# Nanobody Mutations Against a DUF2384 Domain-Containing Protein

The target is a DUF2384 domain-containing protein from a Hyphomicrobiales bacterium.

Target sequence: MTAGEQTGQAARLFAHARRALGTKAEAREFMTSPHPELDGRTPIEAASTDSGTRRVEQILNSLENGLAI

Starting nanobody, the first reference, numbered sequentially along the chain: QVQLQESGGGLVQAGGSLRLSCAASGGLSKFAMIAWFRQAPGKAREFAAGIFTSVSYPDYEDSVKGRFTISRDNAKNTMYLQMNSLKPEDTAVYYCAARVRFGSFGYTSDSAYDYWGKGTQVTVSS

Folding the sequences together gives this model.
């Protein structure tokens, strides 16, 4: 995955997090906090791969739908 | 041993541009995040811009978004801050900072960062 693709994925995840969580501050916190469903990685670290990005998207989709994570 | 060295500060008229550099003697790859903070006279040091190294994604405070651009060159172990459309309010000492990993402090807090440069003065005259 190229640097440009990684940057684009991260940008989409930040935008999604902001929609799901409601504020820039909460999105920043989410993207940089270790997460159990990411094997202890932060979402921003997971976003370096396609598979990690998909897992972060799933977590965010669950938050938007009101499901617990 | 990691050392951060800023350069590129100076005096510029409002509307002008400057490019700051931050050279990291141990390289950039070991850090989770590298950022620019600034401290205006009589004020607390504040986050201005940072870059997540794993994905090369920049993040900006609203006061500088659209005017400042952060970038890096891994081959030169250097992070840059291109500052355009400078205003007198941008006058500050600019610090390069780096953190090895994310932790309990939010990354816009200066307490989150493990390494700091000495700072470079930017003065914007009206």
């Amino acid at each position: 995955m190229t640097a440009g693709e990684q940057t684009g994925q991260a940008a989409r995840l930040f935008a999604h997090a902001r929609r799901a969580l409601g504020t820039k501050a909460e999105a920043r916190e989410f993207m940089t906090s270790p997460h159990p469903e990411l094997d202890g990685r932060t979402p921003i670290e997971a976003a370096s791969t396609d598979s990690g990005t998909r897992r972060v998207e799933q977590i965010l989709n669950s938050l938007e739908n009101g499901l617990a994570i | 041993q990691v050392q951060l060295q800023e350069s590129g500060g100076g005096l510029v008229q409002a509307g002008g541009s400057l490019r700051l550099s931050c050279a990291a003697s141990g390289g950039l790859s070991k850090f989770a995040m590298i950022a620019w903070f600034r401290q205006a006279p009589g004020k607390a040091r504040e986050f201005a811009a940072g870059i997540f190294t794993s994905v090369s994604y920049p993040d900006y405070e609203d006061s500088v978004k659209g005017r400042f651009t952060i970038s890096r060159d891994n081959a030169k172990n250097t992070m840059y801050l291109q500052m355009n459309s400078l205003k007198p309010e941008d006058t500050a000492v600019y610090y390069c900072a780096a953190r090895v990993r994310f932790g309990s402090f939010g990354y816009t807090s200066d307490s989150a960062y493990d390494y700091w440069g000495k700072g470079t003065q930017v003065t914007v005259s009206s």

Every structure and every change in binding described here is computed, and none has been measured in a laboratory.

## 1. F52Y and Y57F

What happens when two aromatic residues of CDR2 change together, F52 gaining a hydroxyl and Y57 losing one?

The pair is predicted to impair binding greatly, so the reference stays as it is. In the reference, F52 lies against target residues F14, T32 and I44, while Y57 covers A10, A11 and F14. The model cannot place the mutated candidate reliably, so its new contacts cannot be read. One possible reason is that the hydroxyl of Y52 suits the apolar surface of F14 and I44 poorly, but this candidate alone cannot separate the two mutations.

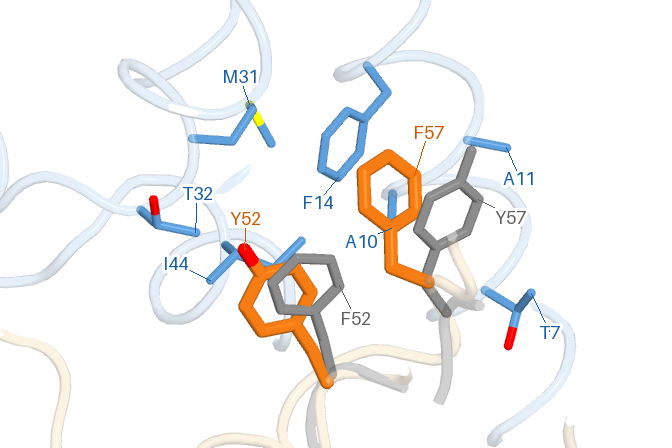
F52Y and Y57F laid onto the earlier design's pose, with the old side chains gray, the new ones orange and target residues including F14, T32 and I44 blue. Each close-up shows one of several predicted models, with close polar atoms joined by dashes; the text follows the consensus of the predictions, so the two can differ.

## 2. S54G and Y107A

What if S54 in CDR2 and Y107 in CDR3 both lose most of their side chains?

Binding is predicted to be impaired, and the reference is kept. The side chain of S54 hydrogen-bonds to the backbone of target I44; G54 has only a faint contact with Q6. Y107 hydrogen-bonds to target R28 and rests on R28 and T32, whereas A107 touches only R28. Lost side-chain contact at both positions probably contributes, in unknown shares.

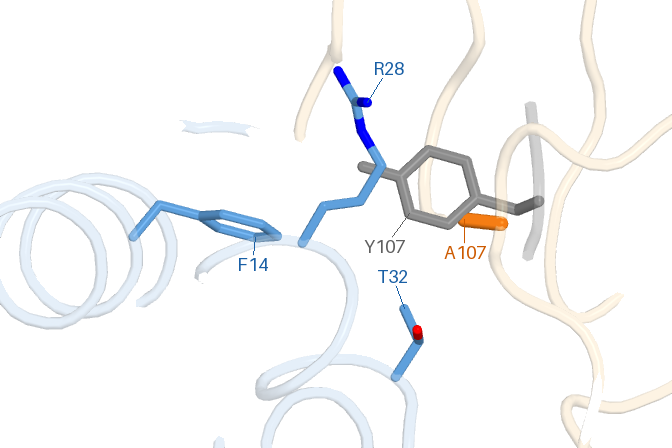
Y107A beside target residues F14, R28 and T32.

## 3. T53V and S111R

How does the reference respond when T53 in CDR2 becomes apolar and S111 in CDR3 becomes positively charged?

This candidate is predicted to improve binding, and it becomes the new reference, carrying V53 and R111 forward. Neither position has a steady contact with the target, before or after. The contacts therefore do not explain the gain, nor do they show which mutation matters.

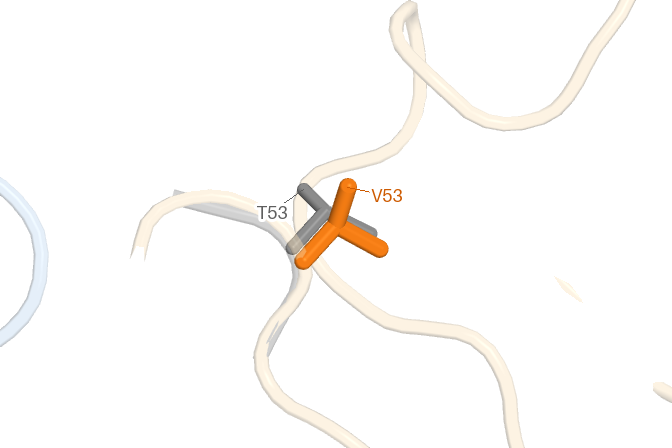
T53V, with no target residue close enough to be drawn.

## 4. F52K and Y57L

Can CDR2 accept a lysine at 52 and a leucine at 57, so that both aromatic rings disappear?

The pair is predicted to impair binding severely, and the reference does not change. F52 sits on target F14, T32 and I44, and Y57 on A10, A11 and F14; the modelled pose of the candidate is too uncertain to show what replaces those contacts. A likely factor is that lysine brings a charge to a largely apolar patch, though the loss of the ring at 57 may also count.

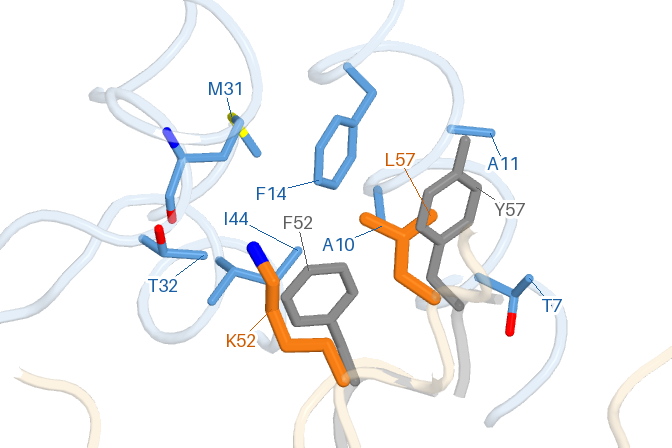
F52K and Y57L laid onto the earlier design's pose, near target residues including A10, F14 and I44.

## 5. V55T and D59E

Both of these CDR2 mutations are conservative in size or charge: are they tolerated?

They are not: binding is predicted to be far weaker, and the reference holds. V55 fits against target Q6, A10, I44, A47 and S48, and its backbone pairs with T7. D59 forms a salt bridge with target R28. No trustworthy pose emerges for the candidate. Threonine is close to valine in size but more polar, which may suit this pocket less well; E59 keeps the charge on a longer side chain, and its share of the loss is unknown.

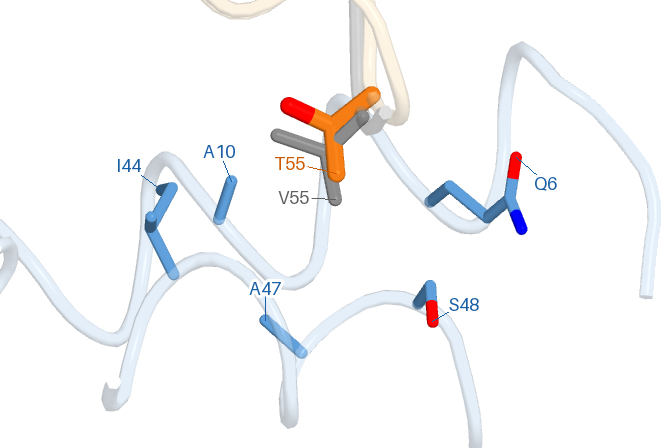
V55T laid onto the earlier design's pose, near target residues Q6, A10, I44, A47 and S48.

## 6. V55I and T108Y

What if V55 stays apolar but grows slightly, while T108 in CDR3 becomes a much larger tyrosine?

A large loss of binding is predicted, leaving the reference in place. V55 contacts target Q6, A10, I44, A47 and S48, and T108 rests on R28. The candidate's own contacts are unresolved. Both mutations add bulk where the reference already touches the target, so crowding is a plausible cause, at either position or both.

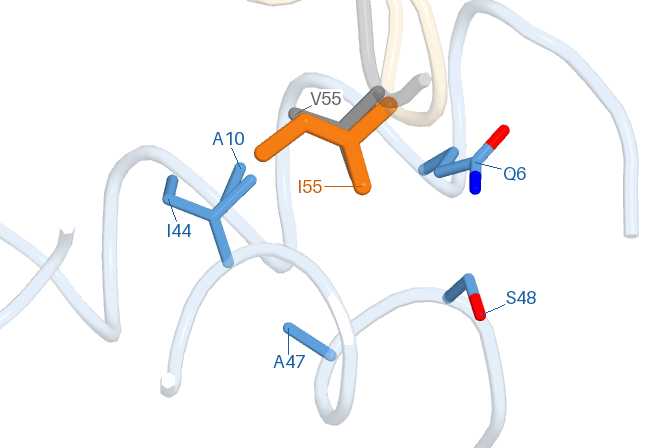
V55I beside target residues Q6, A10, I44, A47 and S48.

## 7. S54D and S56G

In CDR2, what follows when S54 gains a negative charge and S56 loses its side chain?

The candidate is predicted to improve binding and becomes the reference, so D54 and G56 are carried forward. Residue 54 has only faint target contacts either way, ending with Q6 and S48. At 56, the hydrogen bond to target T7 comes from the nanobody's backbone, which fits its survival in G56. The contacts show nothing that accounts for the gain.

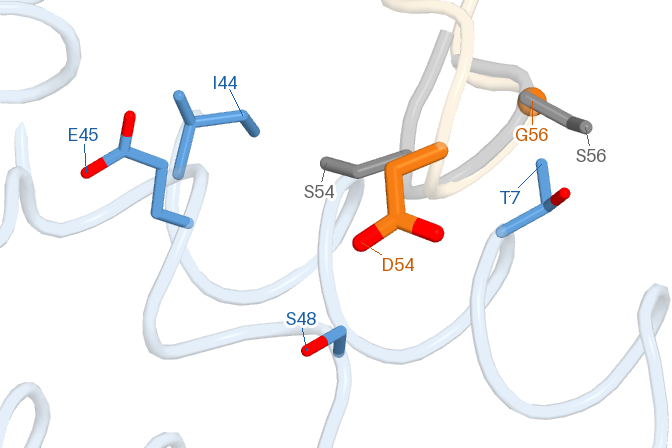
S54D and S56G beside target residues T7, I44, E45 and S48.

## 8. F102Y and Y107S

How does CDR3 fare when F102 gains a hydroxyl and Y107 shrinks to serine?

Binding is predicted to be impaired greatly, and the reference remains. F102 lies against target T32, T42, I44 and E45, while Y107 contacts R28 and T32 and hydrogen-bonds to R28. The candidate has no dependable modelled pose. The small serine cannot cover what tyrosine covers, which may explain part of the loss; the effect of Y102 cannot be separated.

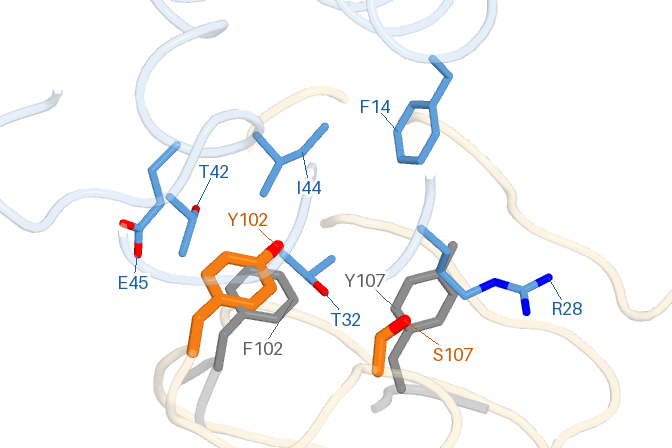
F102Y and Y107S beside target residues including R28, T32, I44 and E45.

## 9. Y57F and Y113W

Does it matter if Y57 in CDR2 loses its hydroxyl while Y113 in CDR3 becomes the larger tryptophan?

Hardly: predicted binding is about the same, and the reference is retained without these mutations. F57 still covers target A10, A11 and F14, and residue 113 has no steady target contact in either form. The ring at 57 appears to do the work without its hydroxyl. This also makes F52Y the likelier culprit in candidate 1.

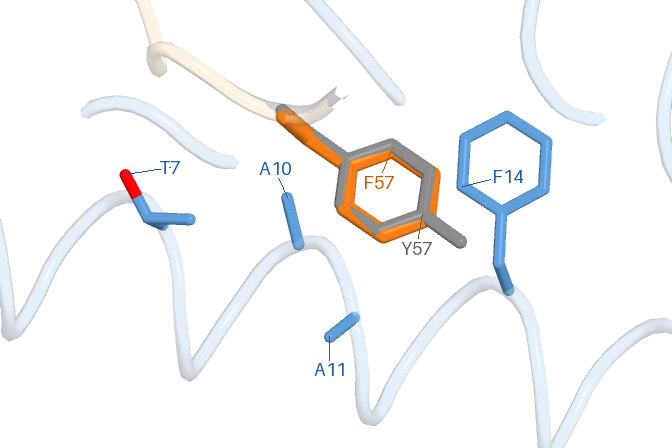
Y57F beside target residues T7, A10, A11 and F14.

## 10. G56D and F102R

What if both loops gain a charge, negative at 56 in CDR2 and positive at 102 in CDR3?

The result is predicted to be much weaker binding, so the reference stands. D56 keeps its backbone hydrogen bond to target T7. R102 gains a salt bridge with E45, a side-chain hydrogen bond to the backbone of G40 and contact with P34, but gives up T32 and I44. The new polar contacts apparently do not make up for the lost apolar ones, although D56 may also contribute.

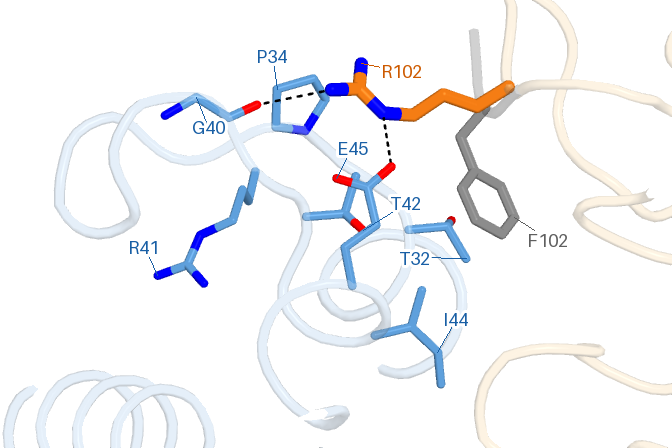
F102R beside target residues including T32, G40, I44 and E45.

## 11. F102M and Y107I

Can flexible or branched apolar side chains stand in for the two CDR3 aromatics?

Apparently not, since binding is predicted to fall sharply, and the reference is unchanged. M102 keeps T42 and E45 of the target but loses T32 and I44. I107 still touches R28 and T32, without the hydrogen bond to R28. Nanobody K65 also ends up near target K24, a like-charge pairing. Loss of aromatic surface is a reasonable inference, shared between the two positions.

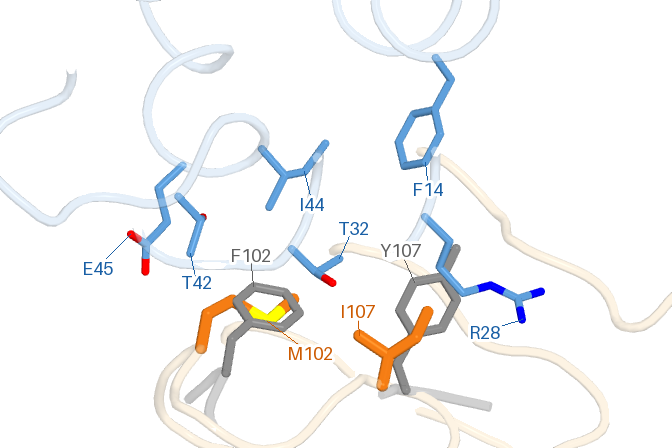
F102M and Y107I beside target residues including R28, T32, I44 and E45.

## 12. Y57F and R99L

What happens when Y57F returns, this time with R99 in CDR3 exchanged for an apolar leucine?

This pair is predicted to improve binding, and F57 and L99 join the reference. F57 again covers target A10, A11 and F14, and residue 99 has no steady target contact before or after. Y107 even loses its hydrogen bond to R28, so that bond seems dispensable. The source of the gain is not visible in the contacts.

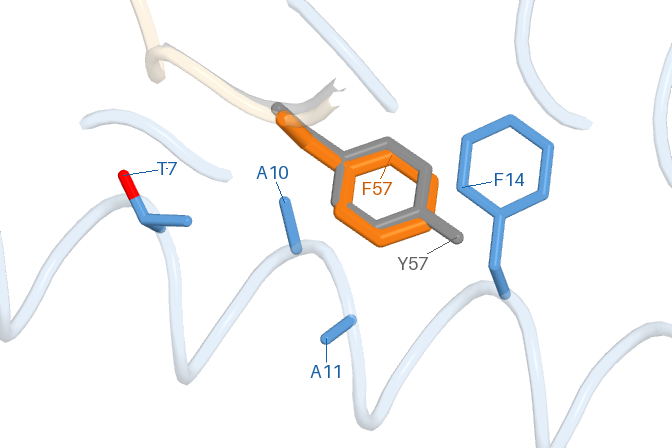
Y57F beside target residues T7, A10, A11 and F14.

## 13. F57L and D59E

Will CDR2 tolerate a leucine at 57 together with a longer acid at 59?

The pair is predicted to impair binding greatly, so F57 and D59 stay in the reference. F57 covers target A10, A11 and F14, and D59 forms its salt bridge with R28. The candidate's pose is unreliable. Leucine is apolar but lacks the flat ring, which may matter here; the longer E59 remains an equally open suspect.

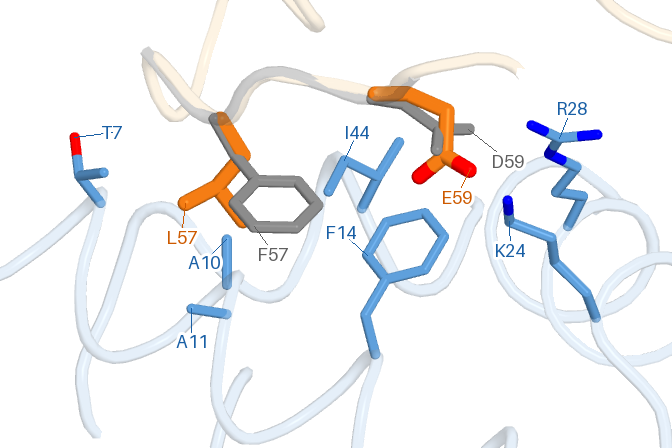
F57L and D59E laid onto the earlier design's pose, near target residues including A10, F14 and R28.

## 14. F52N and Y107M

What if F52 becomes a small polar residue while Y107 becomes a flexible apolar one?

Predicted binding drops steeply, and the reference is kept. F52 contacts target F14, T32 and I44; Y107 contacts R28 and T32. The model does not settle on a clear arrangement for the candidate. Asparagine offers little apolar surface to F14 and I44, a probable part of the problem, with M107 a possible second part.

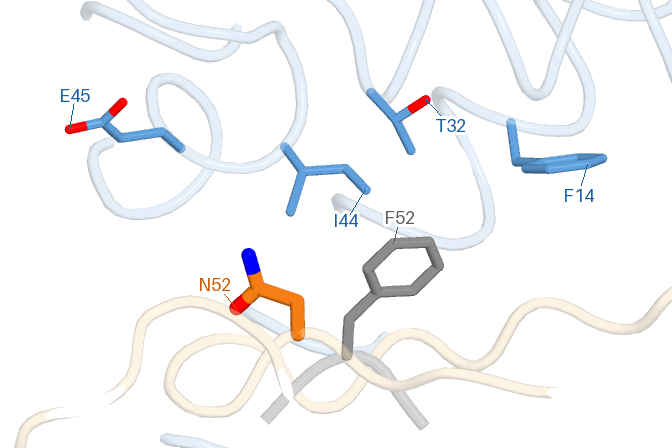
F52N beside target residues F14, T32, I44 and E45.

## 15. V55T and G56S

Does V55T fare differently when its partner is G56S, which restores the starting residue at 56?

No, binding is again predicted to be impaired greatly, and the reference persists. V55 contacts target Q6, A10, I44 and S48 and pairs with T7 through its backbone, whereas G56 only grazes T7. The new contacts cannot be read with confidence. V55T now fails beside two different partners, which strengthens the inference that a polar side chain suits this spot poorly.

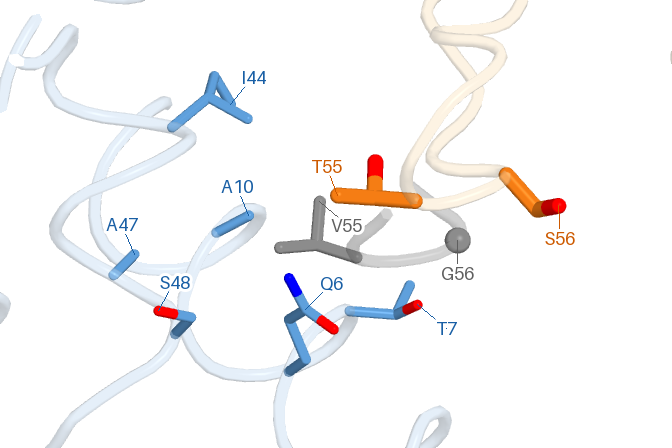
V55T and G56S beside target residues including Q6, T7, A10 and I44.

## 16. D54S and D114N

What if two negative charges go, one in CDR2 and one in CDR3?

Predicted binding is essentially unchanged, and the reference keeps D54 and D114. S54 has only faint contacts with target Q6, I44 and E45, and residue 114 has no steady contact in either form. Hydrogen bonds from the G56 backbone to T7 and from Y107 to R28 reappear, yet bring no predicted benefit. Neither acid looks essential.

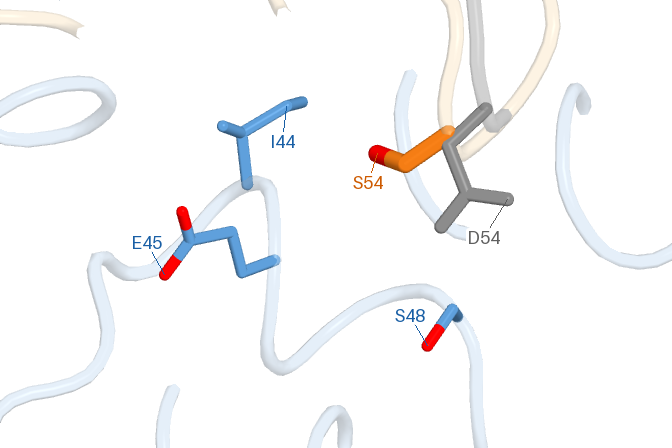
D54S beside target residues I44, E45 and S48.

## 17. F52T and Y107W

Can a larger aromatic at 107 offset a small threonine at 52?

It does not: the candidate is predicted to bind far less well, and the reference remains. T52 retains only I44 of the target, losing F14 and T32, while W107 still covers R28 and T32. Nearby, V55 loses its paired backbone hydrogen bonds with T7 and its contact with A10, and Y60 loses a backbone hydrogen bond to R28. The small side chain at 52 probably weakens this whole region.

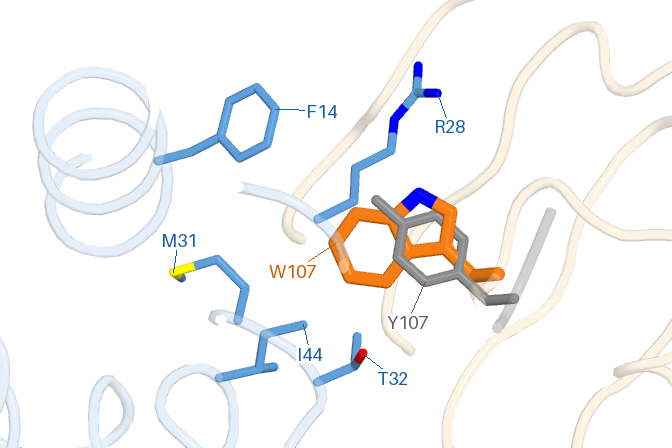
Y107W beside target residues including F14, R28 and T32.

## 18. D54V and F102S

How does the reference respond when D54 becomes apolar and F102 becomes small and polar?

The pair is predicted to impair binding, and neither mutation is adopted. V54 has the same faint contacts with target Q6 and S48 as D54. F102 rests on T32 and I44, but S102 only brushes T32 and T42. The lost ring at 102 is the more visible change and the likelier cause, though D54V is not excluded.

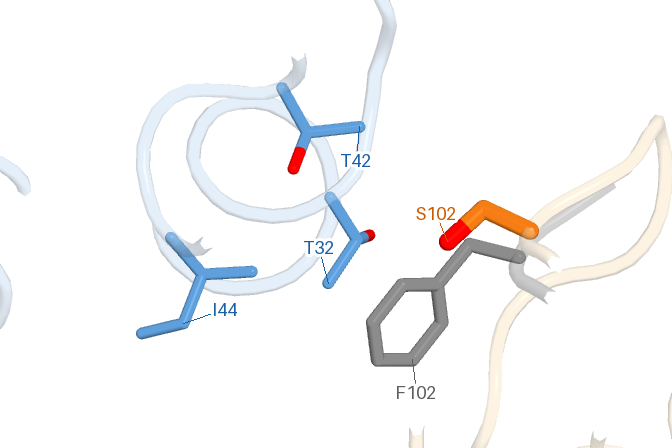
F102S beside target residues T32, T42 and I44.

## The best design

The last reference is the overall best, with T53V, S54D, S56G, Y57F, R99L and S111R. It is predicted to bind far better than the starting nanobody.

Final nanobody: QVQLQESGGGLVQAGGSLRLSCAASGGLSKFAMIAWFRQAPGKAREFAAGIFVDVGFPDYEDSVKGRFTISRDNAKNTMYLQMNSLKPEDTAVYYCAALVRFGSFGYTSDRAYDYWGKGTQVTVSS

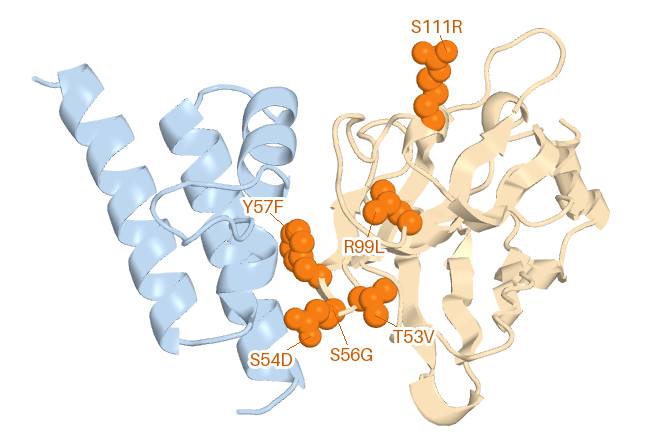
The whole final complex, with the target pale blue, the nanobody pale orange and the side chains that differ from the start shown as orange spheres.

## What this target wants from a binder

The predictions favor an apolar, aromatic core. Phenylalanine at 52 meets target F14, T32 and I44, and every replacement tried (Y, K, N, T) comes with a large predicted loss. Position 57 accepts phenylalanine or tyrosine against A10, A11 and F14; leucine appears only in failing pairs. At 102, phenylalanine is favored over Y, R, M and S, though each was tried with a partner.

Valine at 55 fits best among those tested: threonine fails twice, and isoleucine fails beside T108Y. Tyrosine at 107 is the safest choice against R28 and T32, but its replacements never appear alone.

Around this core, acids suit the target's positive charges: D59 and E61 pair with R28, and D62 with K24. D59E appears only in failing pairs, so keeping aspartate is prudent, while E61 and D62 are untested. Position 54 is more forgiving, and glycine at 56 keeps its place in the best design.

The predictions advise against placing polar or charged groups at 52, shrinking the aromatics, or trading apolar contact for a new salt bridge at 102. Some gains came with mutations that touch nothing steadily, so contacts alone do not tell the whole story.